Side-chain changes in a minibinder against a DUF6998 domain

The starting design is a helical minibinder of 86 residues that lays its first two helices across a DUF6998 domain-containing protein from the Terrabacteria group. All structures and binding effects here are computed, not measured.

Target: MDAAAIQRLVPELFRVTAALEAAAPGRHFTPDGHLVGSIGEVIAAARNGLTLTTASNKGIDAHDANGTSVEIKATTGSRGVALRGMEPTAERLIVLQIDKTGEATEIYSGAASPVWEAAGAMQSNGQRFISLNRLRELQP

Starting binder: KKTRFEILMEDFREVMEEFYEEDVQRVAEDEGATEEEKNEILEEFDMYVNSYKEELKKLDDVTEEEREEFEDALDEFVEKVEEAFQ

A model of the two together, with the target as the first chain:
Amino acid sequence: MDAAAIQRLVPELFRVTAALEAAAPGRHFTPDGHLVGSIGEVIAAARNGLTLTTASNKGIDAHDANGTSVEIKATTGSRGVALRGMEPTAERLIVLQIDKTGEATEIYSGAASPVWEAAGAMQSNGQRFISLNRLRELQP
Amino acid sequence: KKTRFEILMEDFREVMEEFYEEDVQRVAEDEGATEEEKNEILEEFDMYVNSYKEELKKLDDVTEEEREEFEDALDEFVEKVEEAFQ
Repeated sequence: MDAAAIQRLVPELFRVTAALEAAAPGRHFTPDGHLVGSIGEVIAAARNGLTLTTASNKGIDAHDANGTSVEIKATTGSRGVALRGMEPTAERLIVLQIDKTGEATEIYSGAASPVWEAAGAMQSNGQRFISLNRLRELQP
Repeated sequence: KKTRFEILMEDFREVMEEFYEEDVQRVAEDEGATEEEKNEILEEFDMYVNSYKEELKKLDDVTEEEREEFEDALDEFVEKVEEAFQ
């Protein structure tokens, strides 16, 4: 995996989505979902020496050098991220905020349990909100 | 030094103002917006409100005046969203 190449491509991605928005005023072409999640996983793994899972495992995206399970969340926004369920599956959580230049900020990197304890009310879809500001407060 | 309530209120206002500016207004101004898209915005609004209400309940020493401040801010955002979708 080449995290530096991925980060260099992020500005090109946003340039294309901006061009799409210019061609269709009023429509949203913001990168999100699986695309942003995959970018975040590659960046977080490179920075933290993680091994990404080769199979989809709910709530576990990687393991660190000690075999500790890690969930990785990424957002290009500034509000927060969604968590699933009442309890984390992974032992650690890393949350990245990725800007339009491809710069990534680790908003949170630490134990997962305190974050799930702080997360908001369970929605009908099984998700809970936690703000980036709340994550910054919880950061060890 | 800020209290836990003051920090919660600042976070609440920041999230709600950005949500209003980035999502509510764009959907309200979109000539092609469906009722389903508007309902998705309202569901997201409720998610934020319920999340901050839950956090407020966890605080031990919130005064009646502080509870009123939260409700007033919530009412302001309700009015803004309602006006945007008129």

Helix 1 runs past the target's Glu137, Asn133, Ser131, Arg79 and His28, while helix 2 lies against its Arg79, Phe129, Gln123 and Ala121. Each round mutates the parent sequence, meaning the best design so far. Mutations always refer to the binder.

Round 1 is E22D/Y52V. Glu22 on helix 1 grazes the target's Arg79, and Tyr52 on helix 2 packs against its Phe129. The variant's predicted grip loosens sharply, and no reliable pose emerges. Losing the aromatic ring is a plausible cause, though the mutations are not separated.

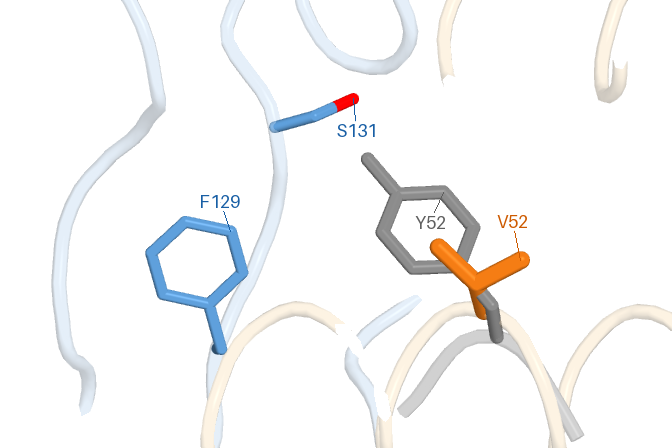
Y52V beside target Phe129 and Ser131, with the old side chain gray, the new one orange and target residues blue. Dashes in these pictures mark polar contacts in a single prediction; the description keeps to bonds found in a majority of the models.

Round 2, Y52F/E55Q, changes that same tyrosine along with Glu55, which brushes the target's Ala118 and Arg134. The modelled complex binds less tightly than the parent. Phe52 only skims Phe129, and Gln55 keeps just a light touch on Arg134. The missing hydroxyl or the missing charge could be responsible.

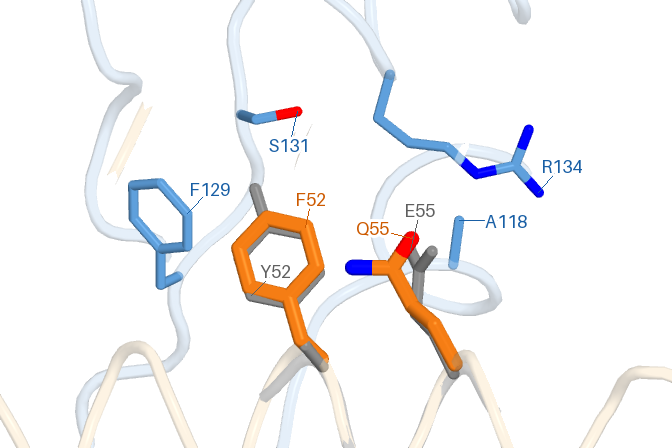
Y52F/E55Q with target Ala118, Phe129, Ser131 and Arg134.

Round 3 is E18D. Glu18 on helix 1 hydrogen-bonds to the target's Ser78 and packs on its Arg79. Predicted binding improves, and E18D enters the parent sequence. Asp18 keeps these contacts and adds a salt bridge to Arg79, probably because the shorter side chain puts its carboxylate nearer the positive charge.

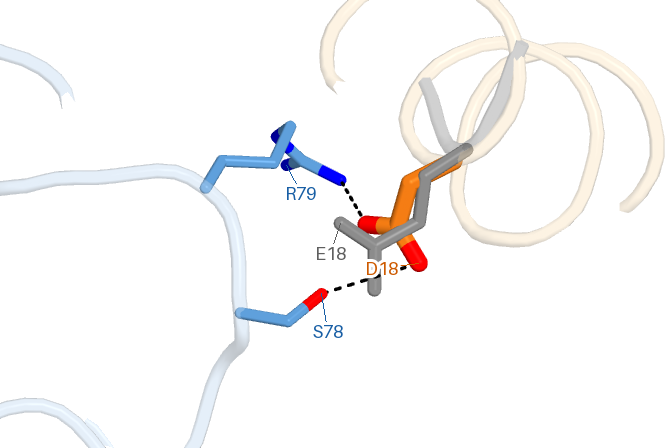
E18D with target Ser78 and Arg79.

Round 4 introduces D30N in the loop after helix 1, where Asp30 just reaches the target's Gly26. Computed binding is essentially unchanged, so the parent stays. Asn30 grazes Gly26 and neighbouring Arg27, suggesting that the charge matters little at this edge.

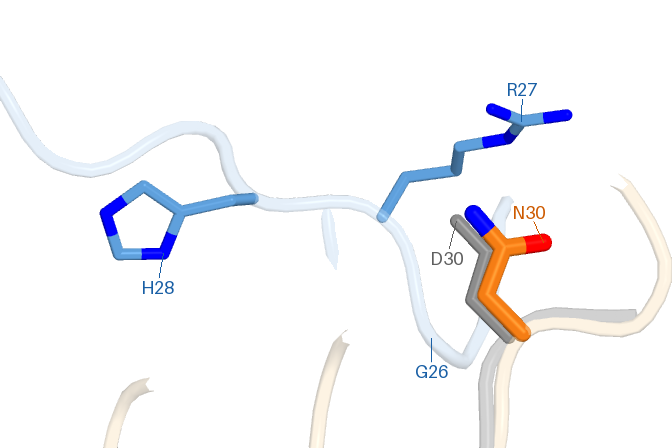
D30N with target Gly26, Arg27 and His28.

Round 5 is V15D, on helix 1, where the valine packs against the target's Arg79 and Phe129. The variant is predicted to bind far worse and cannot be placed reliably. An acid near arginine sounds attractive, but burying it against a phenyl ring likely costs too much lost hydration.

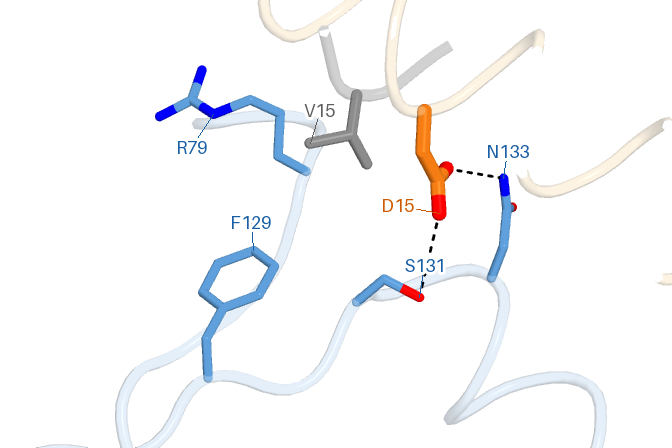
V15D with target Arg79, Phe129, Ser131 and Asn133.

Round 6, E14Y, replaces a helix 1 glutamate that hydrogen-bonds to the target's Asn133. The modelled interaction is neither stronger nor weaker, and the mutation is not kept. Tyr14 packs on the target's Ser78 instead, while the binder's Asp18 loses its hydrogen bond there. New packing may offset the lost polar contacts.

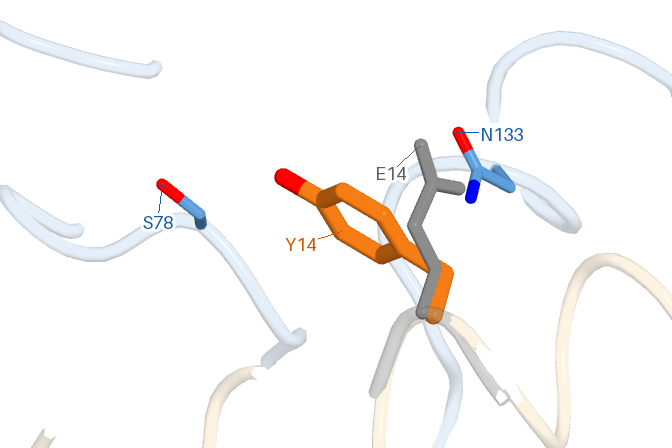
E14Y with target Ser78 and Asn133.

Round 7 is S51G. Ser51 on helix 2 lightly touches the target's Gly120, Ala121 and Phe129. The predicted grip loosens greatly. Gly51 no longer reaches Phe129, and the binder's Tyr52 also stops packing on it. Glycine is a poor helix former, so it may unsettle this stretch as well as leave a gap.

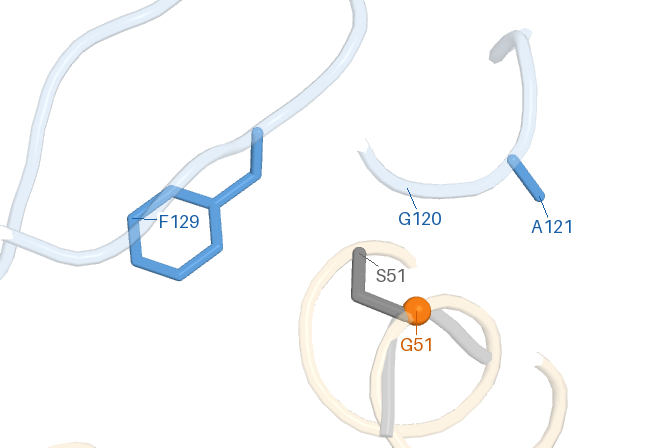
S51G with target Gly120, Ala121 and Phe129.

Round 8 puts S51W at the same lightly contacting serine. The complex is expected to bind about as tightly as the parent, which stays. Trp51 packs broadly on target Ala119, Gly120, Phe129, Ile130, Ser131 and Arg134. However, the binder loses the Asp11 bond to Ser131, the Glu14 bond to Asn133 and Val15's packing on Phe129, and its Lys58 nears the like-charged Arg134. The bulky ring seems to gain contact at helix 1's expense.

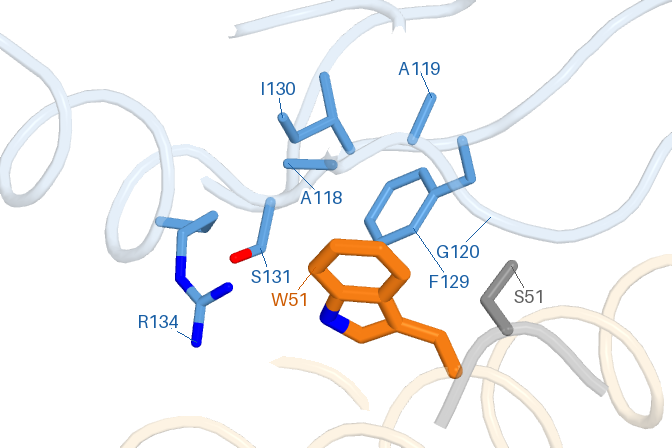
S51W with target Ala119, Gly120, Phe129, Ser131 and Arg134.

Round 9 is D11P/E44W. Asp11 on helix 1 hydrogen-bonds to the target's Ser131 and Asn133, and Glu44 on helix 2 forms a salt bridge with its Arg79. Predicted binding deteriorates severely, with no dependable pose. Either change could do it, since proline disrupts helices and tryptophan replaces a charge partner with bulk.

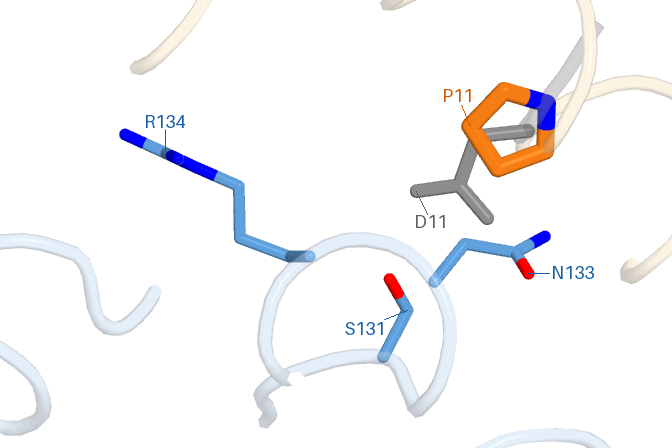
D11P, laid onto the earlier design's pose, with target Ser131, Asn133 and Arg134.

Round 10 introduces D30N/M47F. Asp30 grazes the target's Gly26, and Met47 on helix 2 packs on its Gln123 and Phe129. Computed binding is improved, and both mutations join the parent. Phe47 keeps that packing, extends it to Gln127 and makes a backbone hydrogen bond to Gln123. Asn30 settles onto Gly26, while the binder's Lys58 loses its bond to the backbone of target Glu117. D30N alone was neutral, which points toward the flat ring fitting this surface better, although M47F is never tested alone.

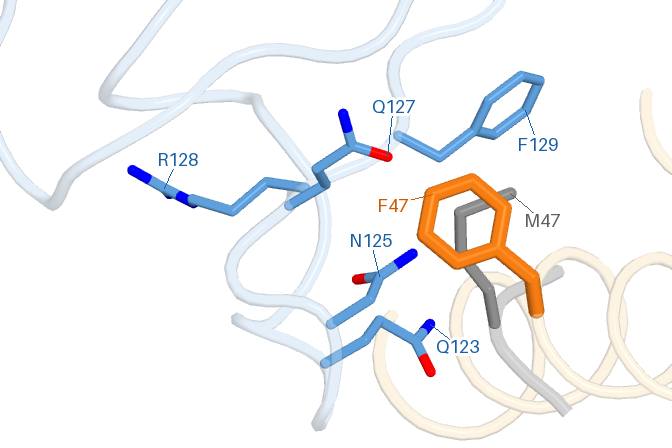
M47F with target Gln123, Asn125, Gln127, Arg128 and Phe129.

Round 11, E66D/L74A, changes helix 3 residues that have no lasting target contact. The variant is predicted to bind worse. The new residues make no steady contact either, but Phe47 loses its backbone bond to target Gln123 and Lys58 regains its bond to target Glu117. The effect looks indirect, perhaps through poorer packing within the binder.

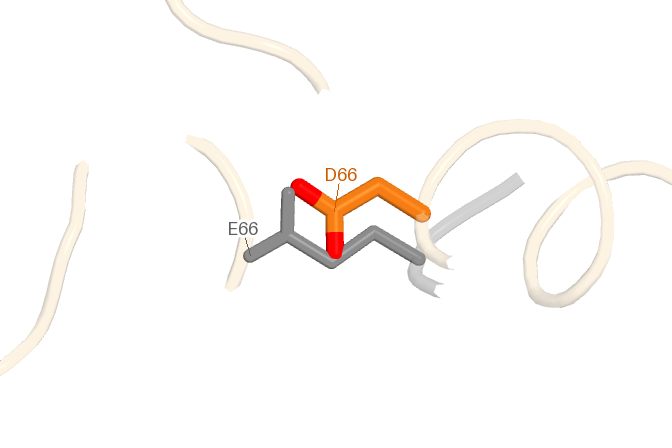
E66D, with no target residue close enough to draw.

Round 12 is F19E, at a helix 1 phenylalanine that packs on the target's Arg79. The modelled interaction becomes far weaker, and no trustworthy pose remains. Arginine's flat guanidinium group pairs well with aromatic rings, and another acid apparently cannot substitute in a region already rich in them.

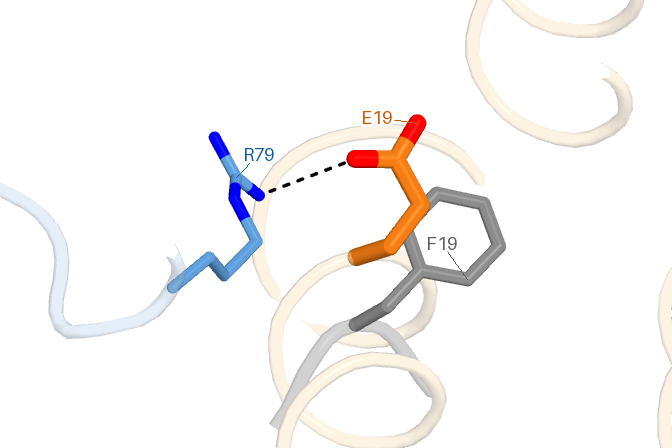
F19E with target Arg79.

Round 13 is D18T/G32N. Asp18 packs and forms a salt bridge with the target's Arg79, while loop residue Gly32 has no steady contact. The predicted grip loosens. Thr18 retains only the packing, Asn32 stays clear of the target, and the binder's Glu22 picks up a salt bridge to Arg79. That replacement may be inadequate, though the loop mutation could also contribute.

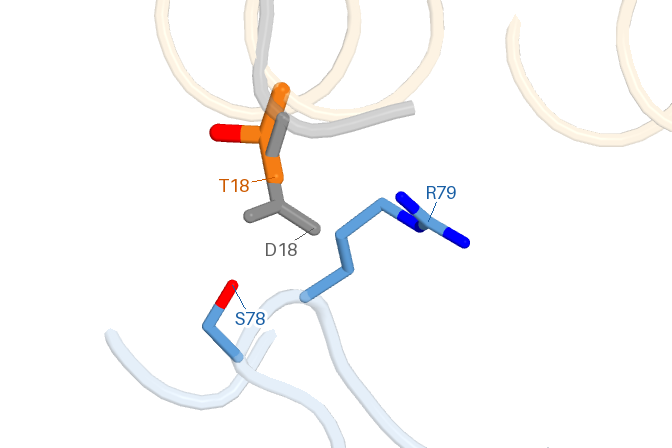
D18T with target Ser78 and Arg79.

Round 14, E21Q, changes the binder's Glu21, a helix 1 residue without steady target contact. The modelled complex binds as tightly as the parent, which is retained. Gln21 also stays off the interface, so its charge probably matters little.

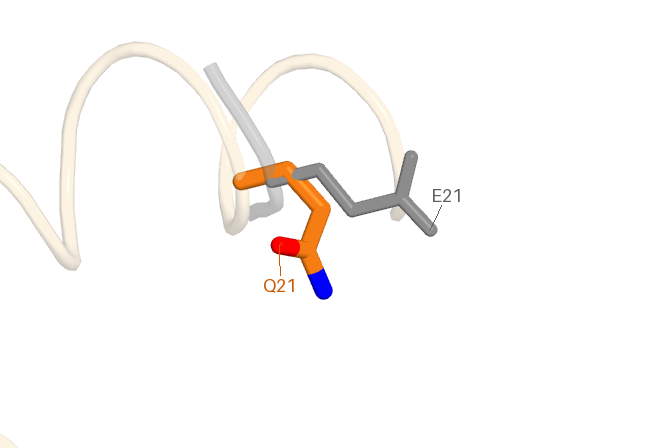
E21Q, with no target residue near enough to show.

Round 15 is Y48F. Tyr48 on helix 2 packs on the target's Arg79 and Phe129 and hydrogen-bonds to Arg79. Predicted binding deteriorates drastically. Phe48 preserves the packing but cannot make the hydrogen bond. Since only the hydroxyl is removed, that bond appears crucial, perhaps holding the arginine in place for its other partners.

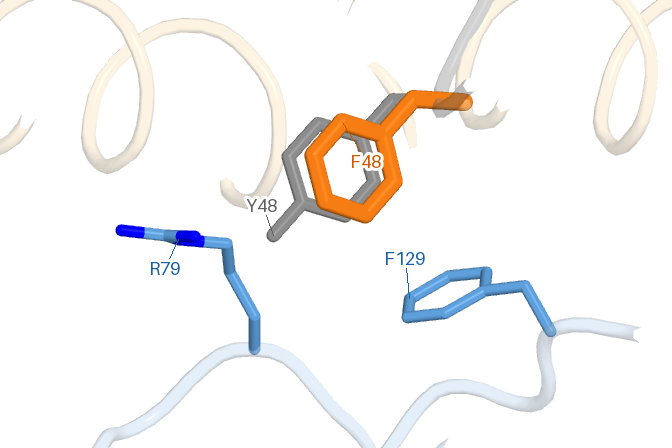
Y48F with target Arg79 and Phe129.

Round 16 introduces E55Q/K58R on helix 2. Glu55 skims target Ala118, Ala119 and Gly120, and Lys58 skims Ala119. Computed binding is essentially unchanged, and neither is kept. Gln55 grazes only Ala118. Arg58 hydrogen-bonds to the backbone of target Glu117, Ala118 and Ala119 but approaches the target's Arg128, so repulsion may cancel the gain.

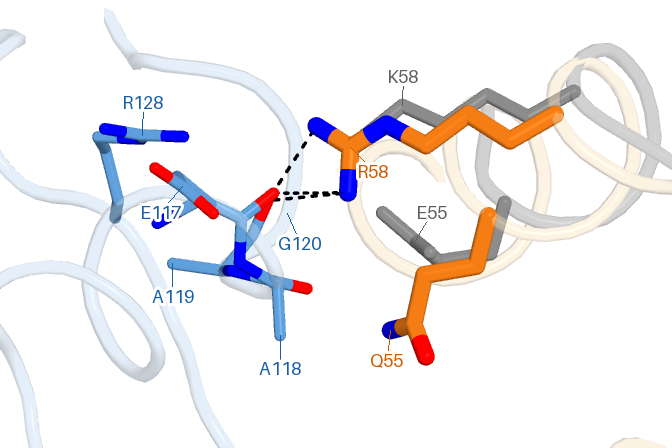
E55Q/K58R with target Glu117, Ala118, Ala119, Gly120 and Arg128.

Round 17 is A33K, at a loop alanine with no persistent target contact. The variant is expected to bind about as well, leaving the parent in place. Lys33 finds no steady partner, and presumably sits in solvent.

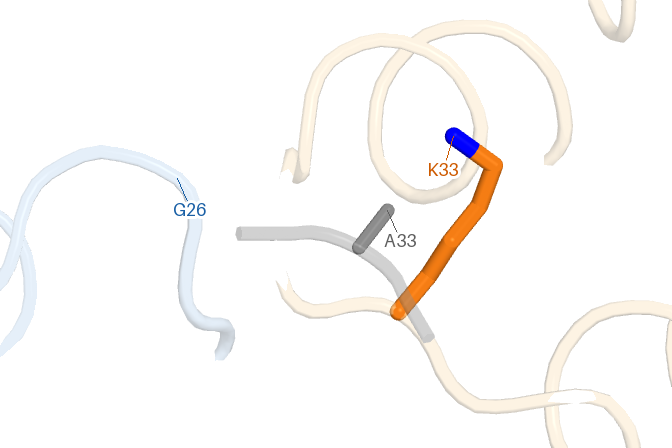
A33K with target Gly26.

Round 18 is F19I/R26K, both on helix 1. Phe19 packs on the target's Arg79, while Arg26 forms a salt bridge with target Glu21, packs on His28 and hydrogen-bonds to Thr30. The predicted interaction is much weaker. Ile19 still packs on Arg79, but Lys26 merely brushes His28. The binder also loses Val15's packing on Phe129 and Tyr48's bond to Arg79, though Lys58 gains a bond to the backbone of target Ala119. Both mutations remove a flat group, and either could unseat the interface.

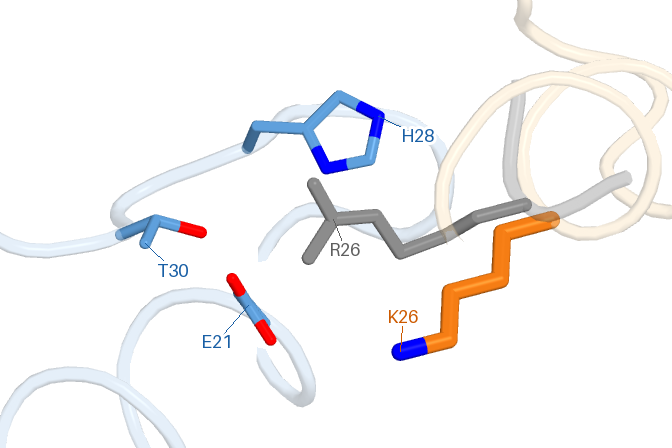
R26K with target Glu21, His28 and Thr30.

The best design overall is E18D/D30N/M47F, predicted to bind better than the start, with a confidently modelled interface.

Final binder: KKTRFEILMEDFREVMEDFYEEDVQRVAENEGATEEEKNEILEEFDFYVNSYKEELKKLDDVTEEEREEFEDALDEFVEKVEEAFQ

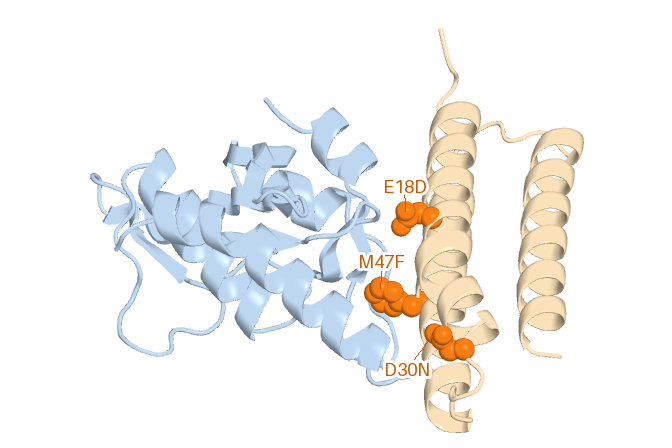
The final complex, with the target pale blue, the binder pale orange and side chains that differ from the start as orange spheres.

The predictions favor a binder built around the target's Arg79 and Phe129. Around Arg79 they favor a short acid at binder position 18, an aromatic ring at 19 and tyrosine's hydroxyl at 48, with Asp23 and Glu44 supplying further salt bridges. Against Phe129 they favor nonpolar Val15 and a side chain at 51, where serine suffices. Phe47, Tyr52, Asp11 and Arg26 also look worth keeping, although that evidence comes from paired mutations.

The changes to avoid, by these predictions, are acids at 15 or 19, glycine at 51 and removal of the Tyr48 hydroxyl. Proline in helix 1 and trimming helix 3 are suspect too. Binder positions 14, 21 and 33 tolerate the substitutions tried, and extra contacts at 51 or 58 bring no predicted gain when they come with lost contacts or like charges nearby.